# Designing a minibinder for a Limnohabitans protein

The target is a bacterial transcriptional activator domain-containing protein from unclassified Limnohabitans, possibly just one domain of it.

Target sequence: MIAGVNLQEQTMPQAAAISRYPSELSEIPLQLNAEVASPSQVREWVAELFEKNHINLAVALAESGLALYPDSEDVLVISALVSEVQQDWPRSIEILEHLIEVQAGNTPAEVWHHLARTLRCDGQYPRAHAVAQQALQRHPGSAELMAMVQELSNTYPN

Starting binder: ETITLEDLLDMSEDEALAEIALIFLTQFQKLRKEREAKKAKNDDDDDDDEEFDLRYEEFIDRFRPVFSDDKLKKIAALAAKAAEKLEKKERKR

All structures and binding changes here come from a model that predicts and scores each interface, not from measurement.

## Design 1

What follows from changing the binder's glutamate 1 to serine, phenylalanine 24 to threonine and alanine 37 to leucine?

Prediction: The effect is positive, making this the parent sequence. In helix 2, Phe24 spreads across a largely hydrophobic target patch including Val42, Leu61 and Leu68. The smaller Thr24 keeps Leu68 and hydrogen-bonds to target Ser64. Ser1 grazes the target and Leu37 has no steady contact; no change is isolated.

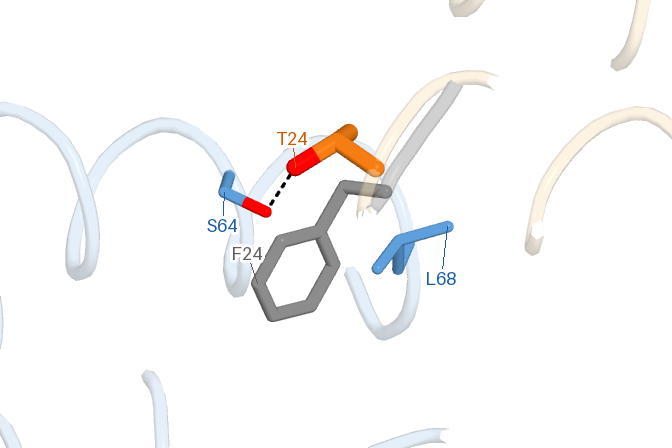
Phenylalanine 24 to threonine near Ser64 and Leu68, with the old side chain gray, the new orange and target residues blue. Each close-up shows one of several predicted models, with close polar atoms joined by dashes; some don't hold up in repeat predictions, and the text doesn't count them.

## Design 2

What about threonine 2 to alanine with lysine 30 to arginine?

Prediction: This design is superior by the score and becomes the parent sequence. The binder's opening loop loses its contact with target Glu35, while Arg30 in helix 2 only brushes target Ala34. Neither clearly explains the gain.

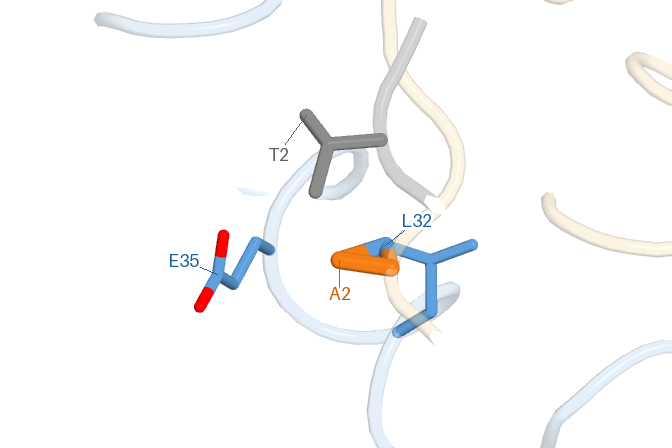
Threonine 2 to alanine near target Leu32 and Glu35.

## Design 3

How does isoleucine 3 to valine fare alongside isoleucine 20 to methionine?

Prediction: The effect is negative, so both are dropped. Loop position 3 remains peripheral. In helix 2, Met20 keeps target Leu61 but trades Ala60 for Leu57. Branched isoleucine may fit better than flexible methionine, though either change could be responsible.

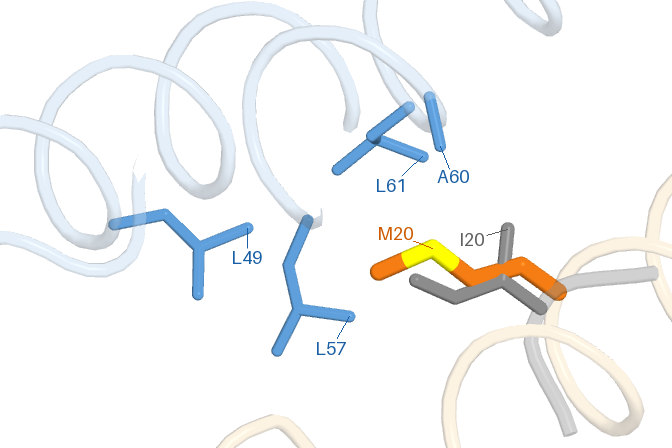
Isoleucine 20 to methionine near target Leu49, Leu57, Ala60 and Leu61.

## Design 4

What comes of glutamate 19 to alanine and phenylalanine 59 to tyrosine?

Prediction: The score is about level, and the parent sequence stays. Position 19 has no steady contact either way. In helix 3, Tyr59 gains a hydrogen bond to target Ser64 and keeps Ala67, but stops packing against Glu63, perhaps an even trade.

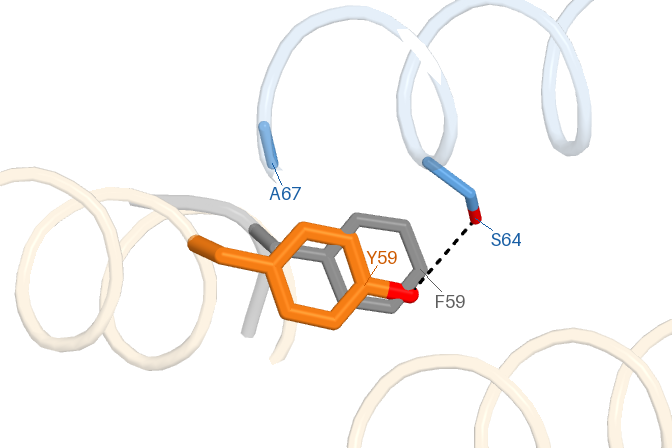
Phenylalanine 59 to tyrosine near target Ser64 and Ala67.

## Design 5

Suppose leucine 5 changes to tyrosine and arginine 55 to leucine?

Prediction: The effect is strongly negative, and neither is kept. Tyr5 in helix 1 meets target Trp45, Glu48 and Leu49, as leucine does. Leu55 in helix 3 retains target Pro70 but cannot supply arginine's hydrogen bond to the target's Ala67 backbone, a plausible part of the cost.

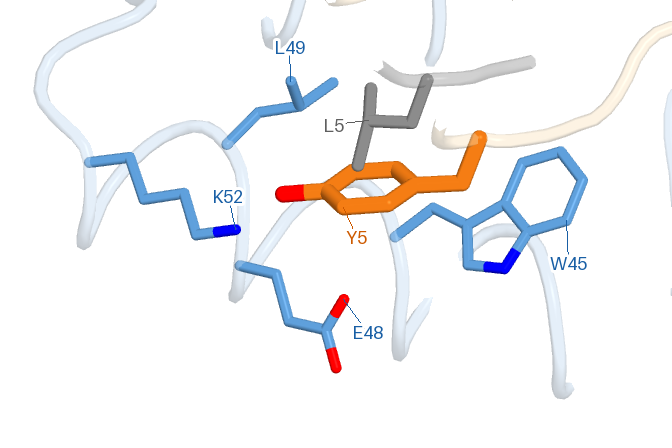
Leucine 5 to tyrosine near target Trp45, Glu48, Leu49 and Lys52.

## Design 6

What does valine 66 to tryptophan do?

Prediction: The effect is neutral, so valine stays. The large ring reaches from helix 3 to target Val59 and Ala60, where valine has no steady contact, yet the added packing brings no evident benefit.

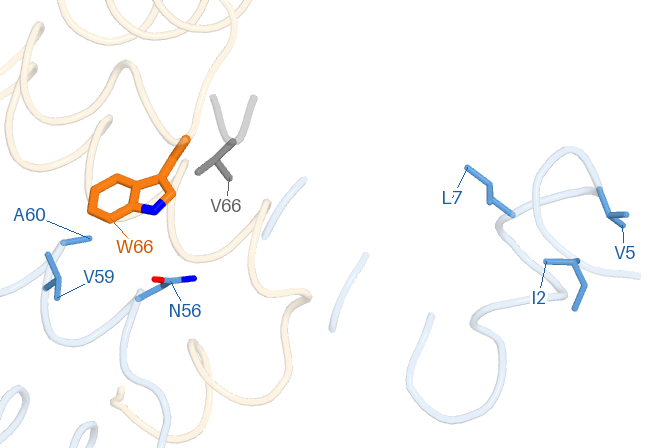
Valine 66 to tryptophan near target residues including Val59 and Ala60.

## Design 7

And isoleucine 3 to phenylalanine?

Prediction: The score hardly moves, and the parent sequence stands. Isoleucine skims target Asn33 and Trp45, and phenylalanine only Trp45, suggesting that this loop position contributes little.

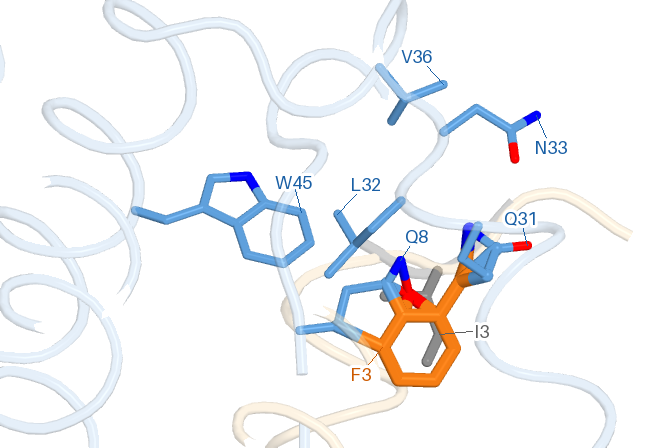
Isoleucine 3 to phenylalanine near target residues including Asn33 and Trp45.

## Design 8

What happens on changing proline 65 to valine?

Prediction: Valine is superior by the score and enters the parent sequence. Neither residue steadily touches the target, but the binder adopts a different pose. Removing proline's backbone constraint from helix 3 may help indirectly.

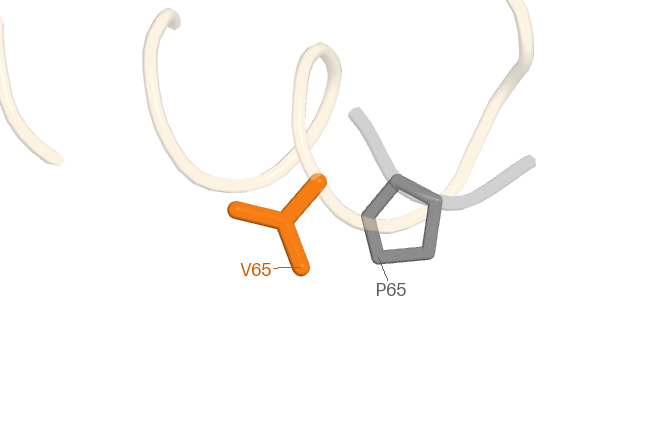
Proline 65 to valine, with no target residue close enough to draw.

## Design 9

How does phenylalanine 28 to leucine turn out?

Prediction: The effect is positive, and the change carries forward. Both helix 2 side chains rest against target Ala67 and Leu68. Smaller but still hydrophobic, leucine may let the binder settle better: binder Glu13 now reaches target Leu57, and binder Arg62 forms a salt bridge with target Asp88.

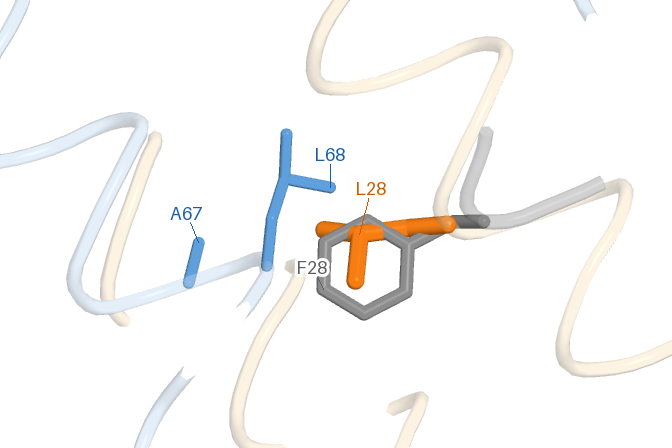
Phenylalanine 28 to leucine near target Ala67 and Leu68.

## Design 10

What results from leucine 9 to methionine?

Prediction: The two score similarly, so leucine remains. From helix 1, methionine keeps target His54 and extends to Leu49 and Lys52. Binder Glu13 loses target Leu57, however, possibly offsetting that reach.

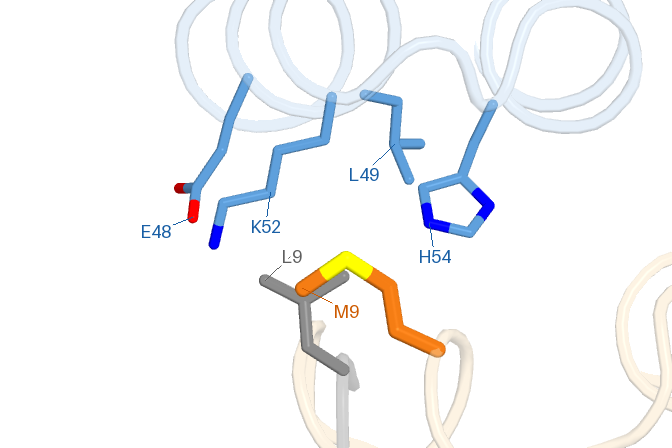
Leucine 9 to methionine near target Glu48, Leu49, Lys52 and His54.

## Design 11

What of glutamate 90 to methionine?

Prediction: The effect is negligible, and the change is set aside. Glu90 in helix 4 lies against target Leu30, whereas methionine merely grazes Gln31. This position seems not to depend on charge.

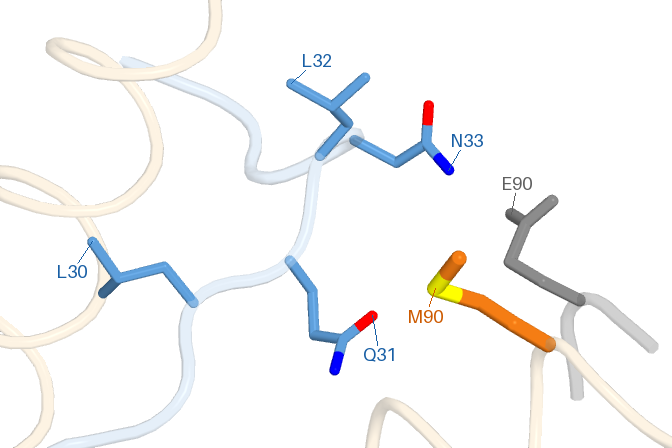
Glutamate 90 to methionine near target Leu30, Gln31, Leu32 and Asn33.

## Design 12

How does leucine 5 to tyrosine do with glutamine 29 to tryptophan?

Prediction: The pair is inferior by the score and is discarded. Tyr5 keeps leucine's partners and hydrogen-bonds to target Lys52; position 29 in helix 2 has no steady contact. Binder Ile20, Val66 and Phe67 lose target Leu61, Val59 and Asn56, respectively. Tyrosine's bulk may disturb the fit, though it is never tested alone.

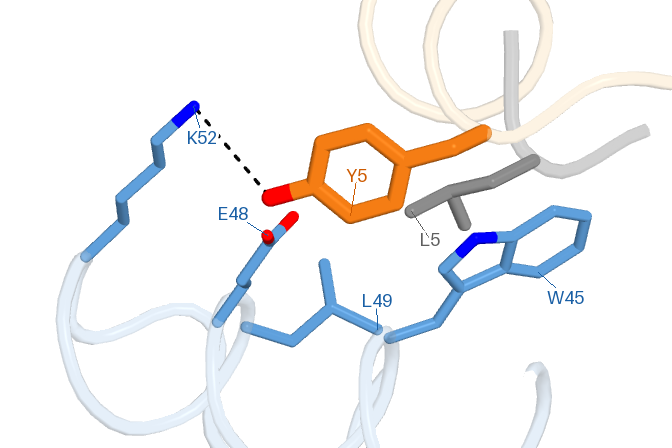
Leucine 5 to tyrosine near target Trp45, Glu48, Leu49 and Lys52.

## Design 13

What follows from tyrosine 56 to alanine?

Prediction: The score is essentially unchanged, and tyrosine stays. Neither helix 3 residue holds a steady target contact. Binder Ile23 gains target Val36, while binder Glu58 loses its salt bridge to target Arg91.

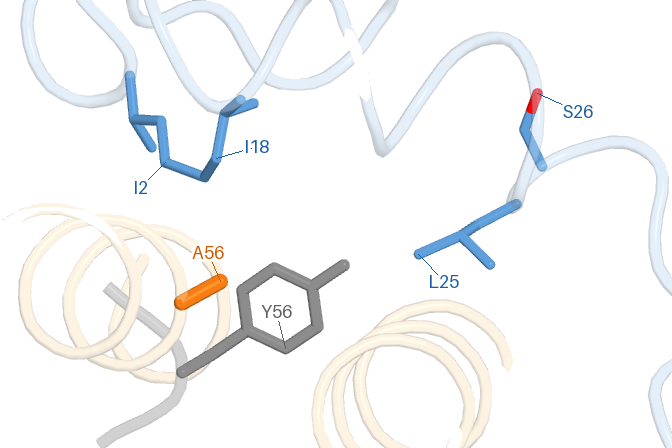
Tyrosine 56 to alanine near target Ile2, Ile18, Leu25 and Ser26.

## Design 14

What if glutamate 13 changes to arginine and alanine 16 to glutamate?

Prediction: The effect is sharply negative, and both are rejected. In the parent sequence, Glu13 hydrogen-bonds to target Asn56, and both helix 2 positions lie against target Leu57. The model cannot place this variant reliably, so its contacts are unknown. Reversing one charge or putting another beside leucine could be responsible.

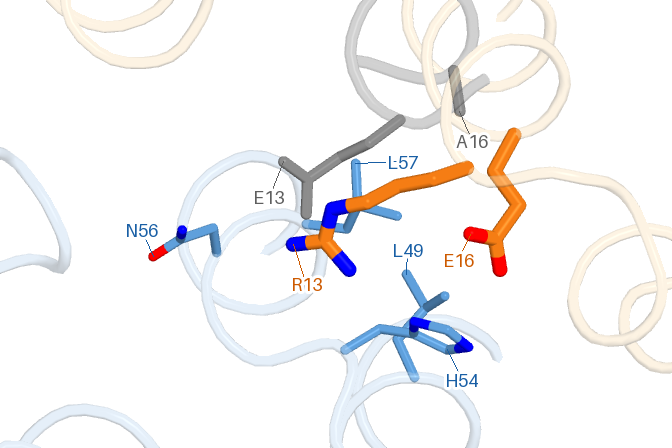
Glutamate 13 to arginine and alanine 16 to glutamate near target Leu49, His54, Asn56 and Leu57.

## Design 15

What comes of alanine 2 to leucine, alanine 21 to lysine and leucine 28 to aspartate?

Prediction: This design is far inferior by the score, and none is retained. In a different pose, Leu2 only skims target Glu35, which Ala2 by now packs against, and Lys21 has no steady contact. Asp28 loses target Ala67 and scarcely reaches Leu68. Charge on this hydrophobic patch is a likely culprit, though not isolated.

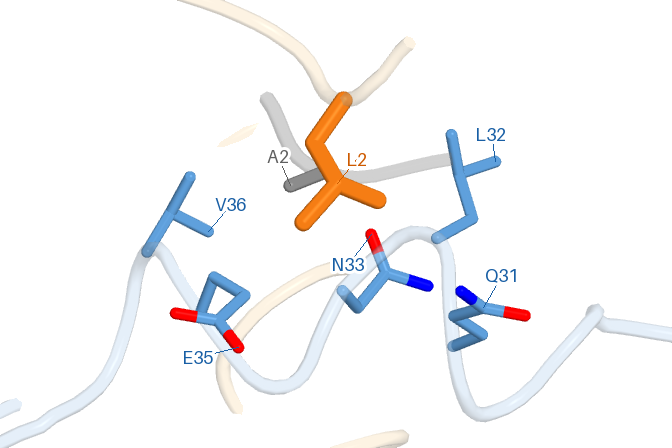
Alanine 2 to leucine near target Gln31, Leu32, Asn33, Glu35 and Val36.

## What does this target want from a binder?

Design 9 is the best overall, far superior to the start by the score, with a confidently predicted interface.

Final sequence: SAITLEDLLDMSEDEALAEIALITLTQLQRLRKERELKKAKNDDDDDDDEEFDLRYEEFIDRFRVVFSDDKLKKIAALAAKAAEKLEKKERKR

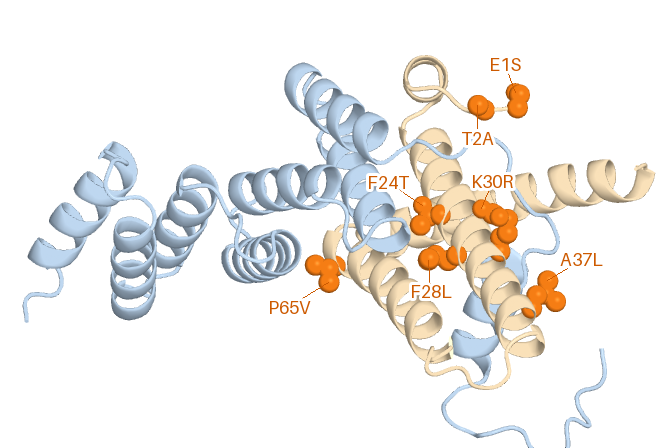
The final complex, with the target pale blue, the binder pale orange and side chains differing from the start as orange spheres.

The predictions favor moderately sized hydrophobic binder residues: Leu5 against target Trp45 and Leu49, Ile20 against Ala60 and Leu61, and Leu28 against Ala67 and Leu68. Little Ala16 sits against target Leu57 and aromatic Phe59 against Ser64 and Ala67. Away from the interface, valine is preferred to proline at 65.

Polar binder residues complete the modelled fit. Glu13 hydrogen-bonds to target Asn56, Thr24 to Ser64 and Arg55 to the Ala67 backbone. Arg62 pairs with target Glu63 and Asp88, and Glu58 with Arg91.

Extra bulk at binder positions 3 or 66 brings no predicted gain. With the caveat that these changes come only in combinations, the predictions favor avoiding tyrosine at 5, methionine at 20, charge at 16 or 28, and the loss of Glu13 or Arg55.